An exposed strand edge flanked by charged side chains poses a mixed chemical problem: a binder has to replace the water around polar groups while covering the few nonpolar surfaces between them. The target here, a DUF3168 domain-containing protein, offers such a site. All structures and binding changes described below come from computation, and none has been measured.

Target sequence: MFTLEPARETARNLNTIFTRTQTRAIATLDPTEVTPGVHANRVIALVTAPDYTFTGTSVFEAEWEIWLIAPGAQDIETAWETLETTLEVFRQTYQVTQVKSATYQPANGASFPALICSFETVHTTNQ

Starting minibinder, 63 residues: DSFMNLARDKDGNLAAAFLNFTLGGVEYAIEYRFPDDNSEESKREKRRTVVALALILAAIKQL

Here is the predicted structure of the unmutated complex.
């Protein structure tokens, strides 16, 4: 199932590198895990559904915008440093085309500083 | 695990493909750089190369 498996694979790849490097971050497809994760002082790498482009009968491309969401800190400089550290680990796995600063705000909740990481992967239709 | 990542230049043209995979318990990371020629013929060849690399990676995944 190509629509869910690329996202699951992306999360697994990120969690593998986060674990290997002892980075305080967790990748997830589930947005309900963001608030509990950041309250546990972890960066959450929120893997959202990608944009797909089908270039032929057997191959498709996925364009990602993955949110790195930091816990709210007493000072913004600490939150920014945490995001930068996590981004450097993220970049060990994926060649990122763009990083945009952002604020993640769940409904009726506190906002959290974030980076949106854009990159592109290629998949076969029989994955 | 195994994946293929594309990089494009600022004009959206293919610049590189990055392949990551595990074979025999060893992790490999390979960069394939595309030519700096963006004629319509070259674009078609780059697309065929992307497909070929993706299929090679899929075959490695079966090992």
């Amino acid at each position: 199932m190509f629509t869910l498996e690329p996202a699951r694979e992306t999360a697994r790849n990120l969690n593998t590198i986060f674990t290997r490097t002892q980075t305080r971050a967790i990748a997830t497809l589930d947005p309900t895990e963001v608030t509990p994760g950041v309250h546990a002082n972890r960066v959450i790498a929120l893997v959202t559904a990608p944009d797909y482009t089908f270039t032929g009968t057997s191959v498709f491309e996925a364009e990602w915008e993955i949110w790195l969401i930091a816990p709210g800190a007493q000072d913004i400089e600490t939150a920014w440093e945490t995001l930068e550290t996590t981004l450097e680990v993220f970049r060990q796995t994926y060649q990122v085309t763009q990083v945009k600063s952002a604020t993640y705000q769940p409904a009726n909740g506190a906002s959290f500083p974030a980076l949106i990481c854009s990159f592109e992967t290629v998949h076969t239709t029989n994955q | 695990d195994s994946f293929m990542n594309l990089a494009r230049d600022k004009d959206g043209n293919l610049a590189a493909a990055f392949l990551n995979f595990t074979l025999g318990g060893v992790e490999y990371a390979i960069e394939y750089r595309f030519p700096d020629d963006n004629s319509e013929e070259s674009k078609r060849e780059k697309r065929r190369t992307v497909v070929a690399l993706a299929l090679i990676l899929a075959a490695i995944k079966q090992l």

At the start, the binder's first strand pairs with the target strand carrying Glu120 and Val122, while the binder's helix lies against target Val59 and Val122. Each design makes one or two swaps in the baseline, meaning the best binder so far.

## Design 1: Leu6 to Pro

If Leu6 in the binder's first strand is swapped to Pro, predicted binding goes down. Leu6 rests against target Glu61, Glu120 and Val122 and shares a backbone hydrogen bond with Glu120. The variant cannot be placed reliably on the target. Proline lacks an amide hydrogen and fits strands poorly, so it probably disturbs the pairing.

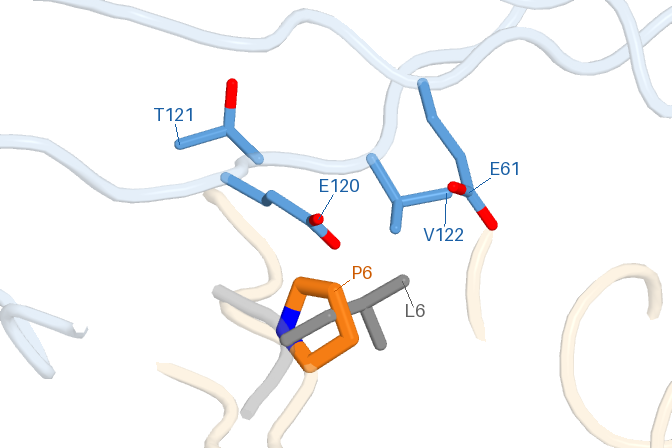
Leu6 to Pro, with the old side chain gray, the new one orange, and target Glu61, Glu120, Thr121 and Val122 blue. Dashes in these pictures mark polar contacts in a single prediction; the description keeps to bonds found in a majority of the models.

## Design 2: Phe3 to Ile, Lys61 to Arg

As a result of swapping Phe3 to Ile and Lys61 to Arg, predicted affinity increases. In the first strand, Ile3 keeps phenylalanine's contacts with target Asn13 and Tyr94 but gives up Thr93. On the helix, Arg61 preserves the salt bridge to target Glu9, though it sits near the target's like-charged Arg12. Isoleucine's preference for strands may help, but neither swap can be credited alone. Both enter the baseline.

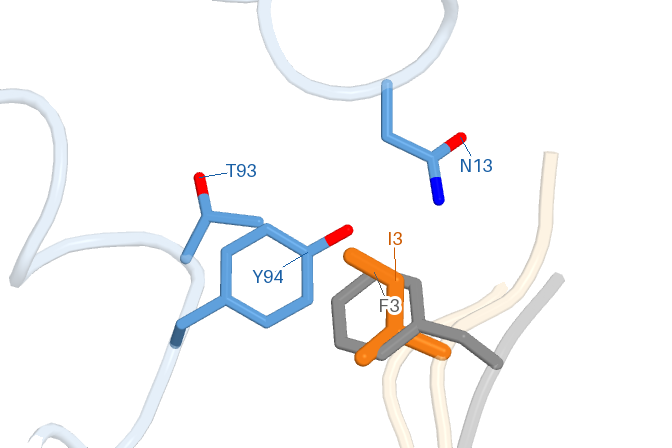
Phe3 to Ile beside target Asn13, Thr93 and Tyr94.

## Design 3: Asp1 to Gln, Met4 to Ser

The variant with Asp1 to Gln and Met4 to Ser is predicted to be a far worse binder than the baseline. Asp1 forms a salt bridge with target Arg12, while Met4 meets target Val122 through both packing and a backbone hydrogen bond. No dependable bound structure emerges for the variant. Small, polar serine may leave the valine uncovered, though the pair of swaps obscures the cause.

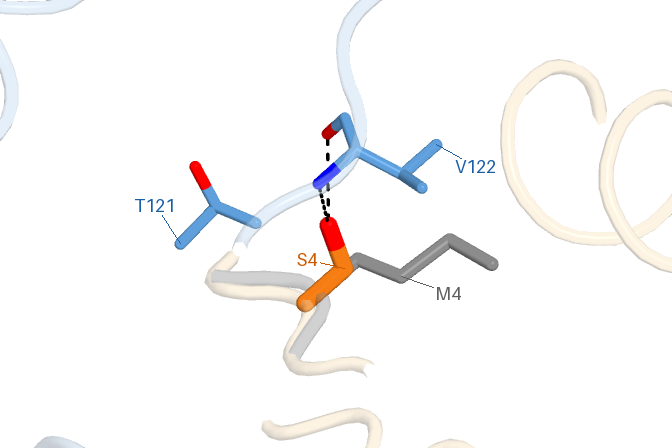
Met4 to Ser beside target Thr121 and Val122.

## Design 4: Asp1 to Arg

If Asp1 is swapped to Arg, modelled binding stays about flat, and the baseline stands. At the binder's N-terminus, aspartate pairs with target Arg12 but lies against the target's negative Glu9. Arginine loses both contacts and approaches the target's positive Arg20. Either charge finds a repelling neighbor, which may explain the tie.

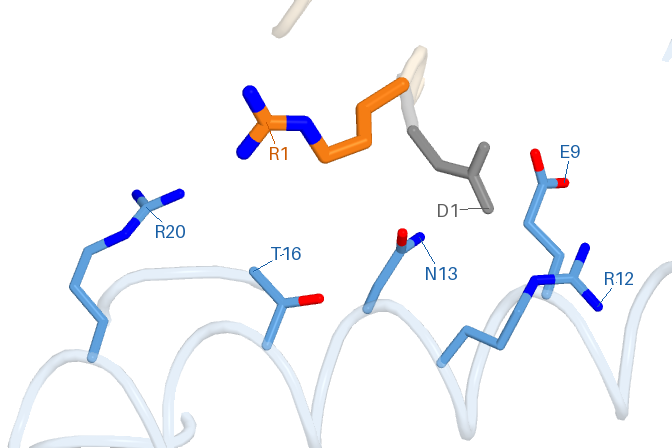
Asp1 to Arg near target Glu9, Arg12, Asn13 and Arg20.

## Design 5: Asn5 to Leu

With Asn5 swapped to Leu, computed affinity decreases. Asn5, in the first strand, lies against target Tyr94 and Gln95 and hydrogen bonds to the target backbone at Gln95 and Glu120. The leucine variant has no trustworthy placement. Leucine is similar in size but cannot form side-chain hydrogen bonds, the likely source of the loss.

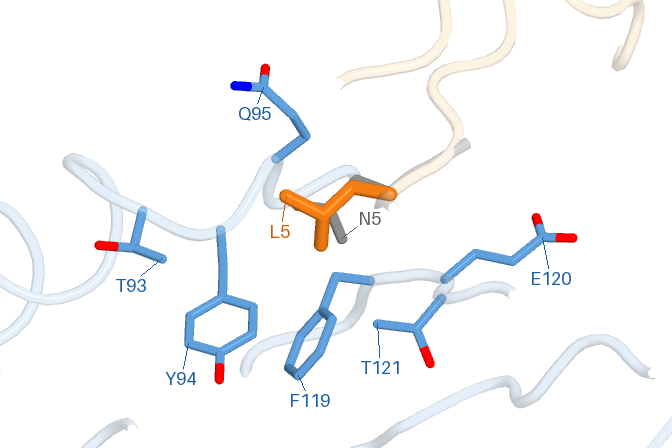
Asn5 to Leu near target Tyr94, Gln95 and Glu120.

## Design 6: Ile3 to Phe, Asn5 to Gln

The variant with Ile3 to Phe and Asn5 to Gln is predicted to bind about as well as the baseline, and is not kept. Phe3 contacts target Thr93 and Tyr94, where isoleucine meets Asn13 and Tyr94. Gln5, one methylene longer than asparagine, retains the hydrogen bond to the backbone of target Gln95 and trades Glu120 for Thr93. The swaps could each be neutral, or they could cancel.

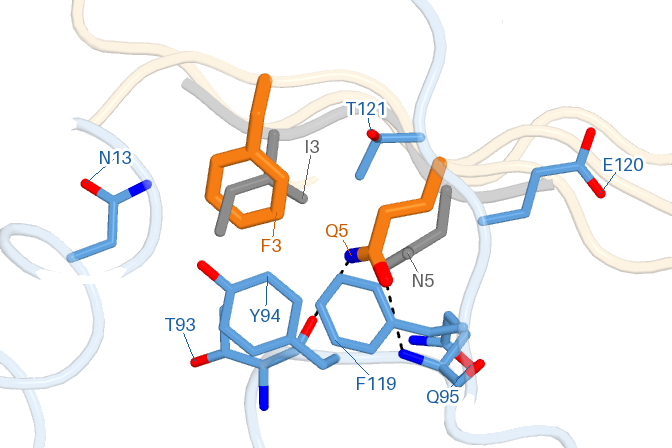
Asn5 to Gln and Ile3 to Phe near target Asn13, Thr93, Tyr94 and Gln95.

## Design 7: Asp1 to Gln, Asn5 to Gln

If Asp1 and Asn5 are both swapped to Gln, predicted binding goes up sharply. Gln1 settles against target Asn13, giving up aspartate's attraction to Arg12 along with its repulsion from Glu9. Gln5 again bonds to the target backbone at Thr93 and Gln95, and binder Arg61 is no longer close to target Arg12. Reduced charge conflict and a better-placed amide may both contribute. Both swaps carry forward.

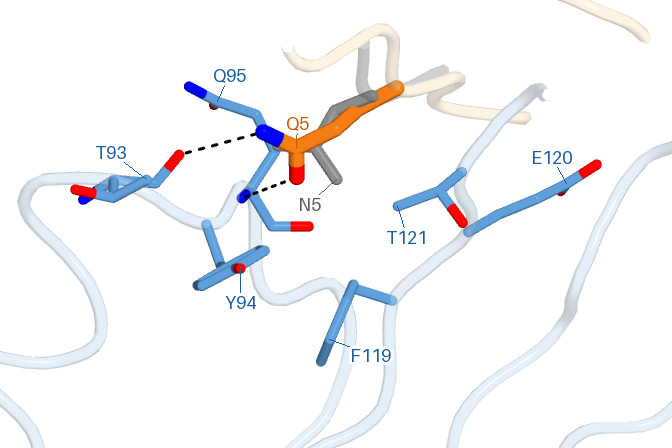
Asn5 to Gln near target Thr93, Tyr94, Gln95 and Glu120.

## Design 8: Ala7 to Leu

As a result of swapping Ala7 to Leu, modelled affinity increases, and Leu7 joins the baseline. Alanine at this first-strand position has no lasting contact with the target, and leucine only grazes target Thr97. So little contact hardly explains the gain. Leucine may instead help hold the binder's strand in shape.

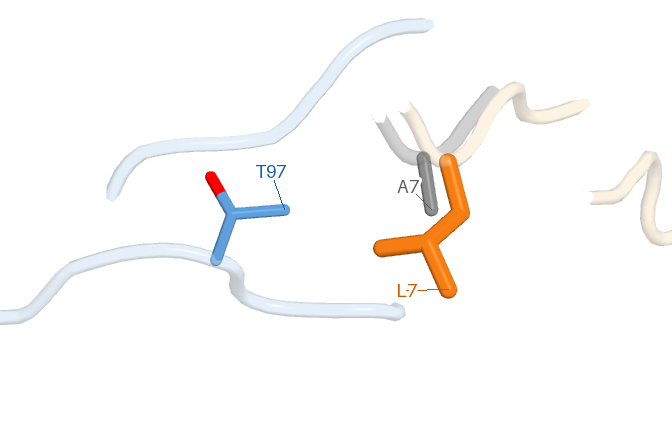
Ala7 to Leu beside target Thr97.

## Design 9: Gln1 to Asp, Ile3 to Phe

The variant with Gln1 to Asp and Ile3 to Phe is expected to be a worse binder than the baseline. Both positions keep their partners, while Asp1 adds a salt bridge to target Arg12 and Phe3 adds contact with target Thr93. The contacts therefore do not account for the decline, a reminder that extra interactions need not improve a design.

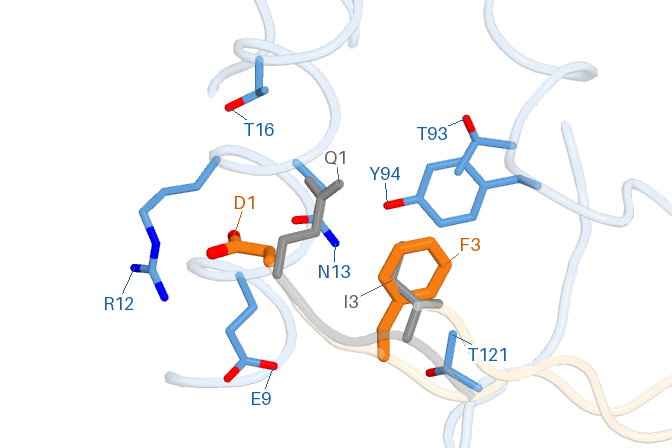
Ile3 to Phe and Gln1 to Asp near target Arg12, Asn13, Thr93 and Tyr94.

## Design 10: Arg44 to Glu, Val51 to Ile

If Arg44 to Glu and Val51 to Ile are applied to the binder's helix, computed binding stays roughly level. Position 44 makes no persistent target contact with either charge. Ile51 covers target Val59 as valine does, and binder Ala58 gains contact with target Thr124. The patch seems to accept either branched hydrophobic residue. Neither swap is kept.

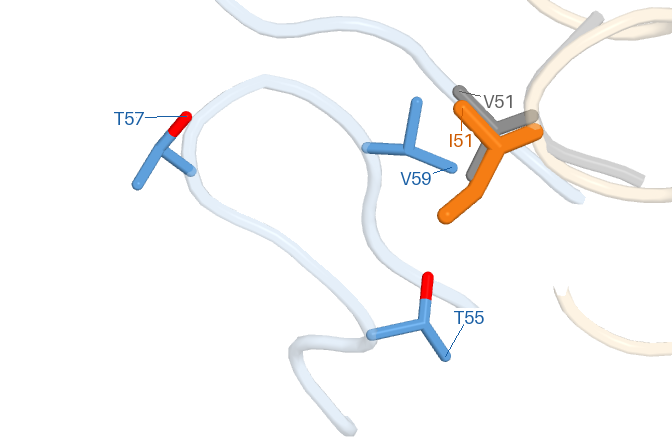
Val51 to Ile beside target Thr55, Thr57 and Val59.

## Design 11: Met4 to Leu, Phe18 to Thr

Following the swaps Met4 to Leu and Phe18 to Thr, predicted affinity decreases. Leu4 maintains the backbone hydrogen bond and packing with target Val122, and Thr18, on the binder's second strand, still touches target Gln95. The unchanged partners leave the cause unclear. Losing the aromatic ring might reduce buried surface or loosen the binder's fold.

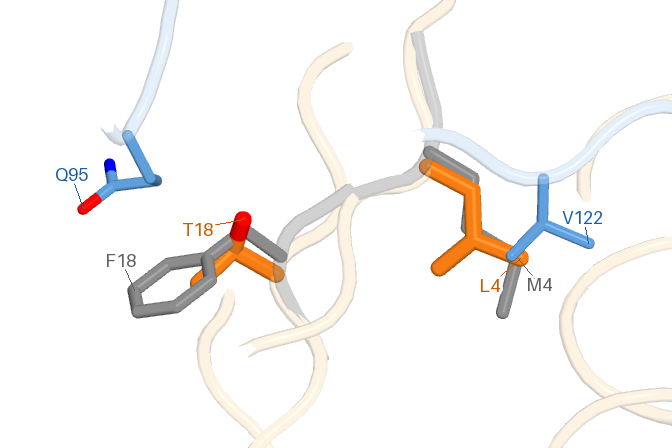
Met4 to Leu and Phe18 to Thr beside target Gln95 and Val122.

## Design 12: Ser2 to Tyr, Gln5 to Val

The variant with Ser2 to Tyr and Gln5 to Val is modelled as a far worse binder than the baseline. Loop position 2 only brushes target Glu9 with either residue. Val5 still lies against target Tyr94 and Gln95 but loses the hydrogen bonds to the backbone of Thr93 and Gln95. That loss is the likelier cause, although the tyrosine cannot be excluded.

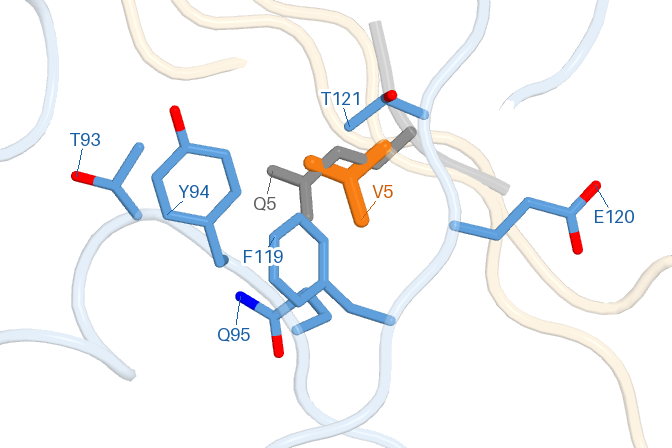
Gln5 to Val near target Thr93, Tyr94 and Gln95.

## Design 13: Gln5 to Asn

If Gln5 is swapped back to Asn, predicted binding goes down. The shorter amide bonds to the target backbone at Gln95 and Glu120 instead of Thr93 and Gln95, while binder Ala58 picks up target Thr124. This single swap isolates a benefit of glutamine in this baseline, plausibly its reach to Thr93.

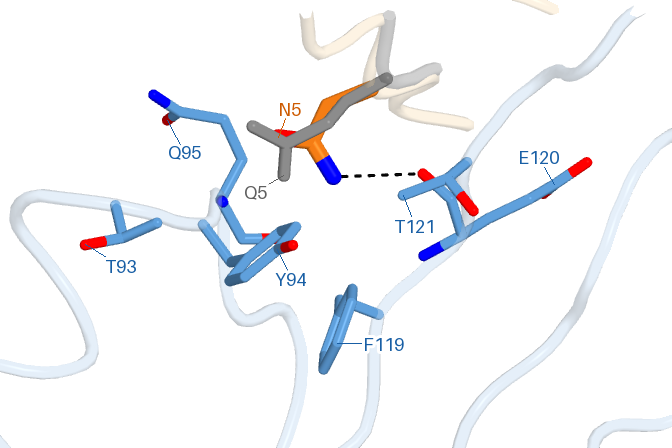
Gln5 to Asn near target Thr93, Gln95 and Glu120.

## Design 14: Met4 to Leu, Leu55 to His

After the swaps Met4 to Leu and Leu55 to His, computed affinity roughly holds, and the baseline is unchanged. Leu4 reproduces methionine's contacts with target Val122. On the helix, Leu55 skims target Ser58 and Thr124, whereas histidine hydrogen bonds to the serine and rests on the threonine. The tie points toward Phe18 to Thr as the liability in design 11, unless His55 is offsetting a cost of Leu4.

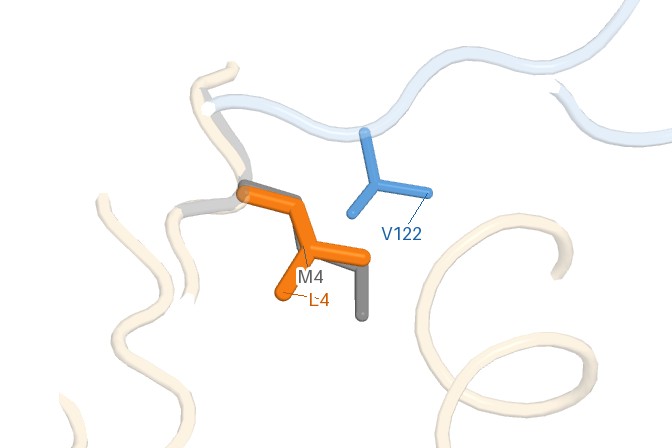
Met4 to Leu beside target Val122.

## Design 15: Gln5 to Ile

The Gln5 to Ile variant is predicted to bind the target far less well than the baseline. Isoleucine keeps the packing against target Tyr94 and Gln95 but offers no hydrogen bonds to the backbone of Thr93 and Gln95. As with leucine and valine here, a nonpolar side chain probably shields polar backbone groups from water without giving them a partner.

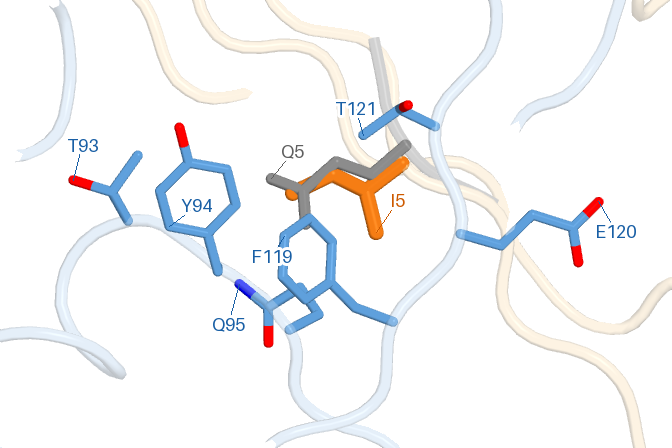
Gln5 to Ile near target Thr93, Tyr94 and Gln95.

## Design 16: Ile3 to Asn, Leu55 to Met

If Ile3 to Asn and Leu55 to Met are applied, modelled binding falls steeply. Asn3 loses isoleucine's hold on target Asn13 and Tyr94. Met55 remains peripheral, with only glancing contact to target Ser58, Val59 and Thr124. Binder Glu27 also loses its salt bridge to target Arg20, while binder Ala58 gains target Thr124. Lost nonpolar packing at position 3 is a plausible cause, though it is not tested alone.

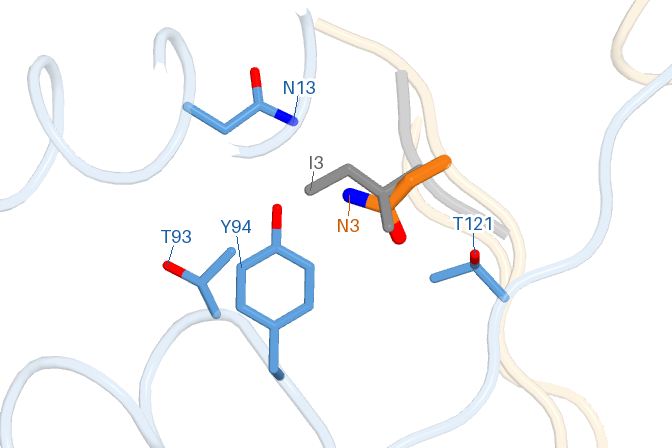
Ile3 to Asn near target Asn13, Thr93, Tyr94 and Thr121.

## Design 17: Leu6 to Pro, Arg8 to His

As a result of swapping Leu6 to Pro and Arg8 to His, predicted affinity decreases greatly. Pro6 touches target Glu120, Thr121 and Val122 but loses Glu61 and the backbone hydrogen bond to Glu120. Arg8 forms salt bridges with target Glu61 and Glu120, whereas the shorter, mostly neutral histidine scarcely reaches Glu120. Binder Gln5 also shifts a hydrogen bond from target Thr93 to Glu120. Strand pairing and charge pairing appear to suffer together.

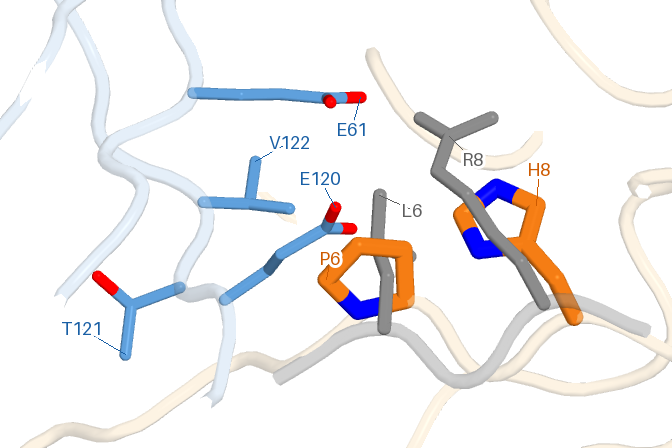
Leu6 to Pro and Arg8 to His near target Glu61, Glu120, Thr121 and Val122.

## What the target wants

The best binder overall is design 8, predicted to bind far better than the start and with a confidently modelled interface. It carries Asp1 to Gln, Phe3 to Ile, Asn5 to Gln, Ala7 to Leu and Lys61 to Arg.

Final sequence: QSIMQLLRDKDGNLAAAFLNFTLGGVEYAIEYRFPDDNSEESKREKRRTVVALALILAAIRQL

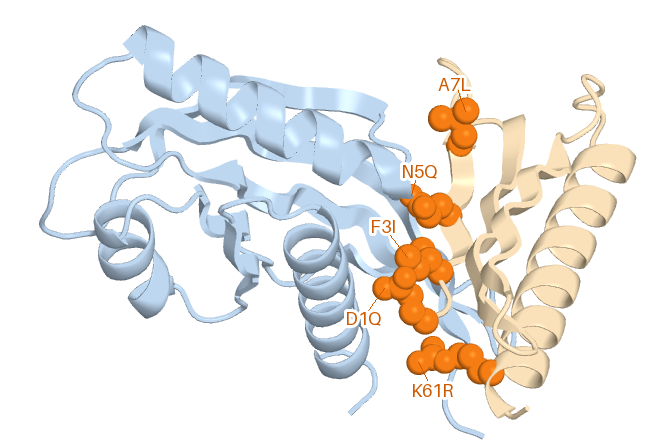
The whole final complex, with the target pale blue, the binder pale orange, and side chains that differ from the start as orange spheres.

The predictions favor a binder whose first strand carries the interface, pairing through the backbone of positions 4 and 6 with target Val122 and Glu120. Nonpolar side chains suit both: Met or perhaps Leu at 4, and Leu at 6. The clearest preference is at position 5, for an amide that bonds to the target backbone, with Gln ahead of Asn. Leu is favored over Ala at 7 despite little contact. Neutral Gln at 1 and nonpolar Ile at 3 are supported only by paired swaps.

Around this strand, the favored binder sets Arg8 against target Glu61 and Glu120, Glu27 against target Arg20, Arg61 against target Glu9, and Phe18 against target Gln95. Its small nonpolar helix residues Val50, Val51 and Ala54 cover target Val122 and Val59.

The predictions argue against proline at 6 and aliphatic residues at 5. Less certainly, because the swaps come in pairs, they also disfavor small polar residues at 3, 4 and 18, and removing the positive charge at 8.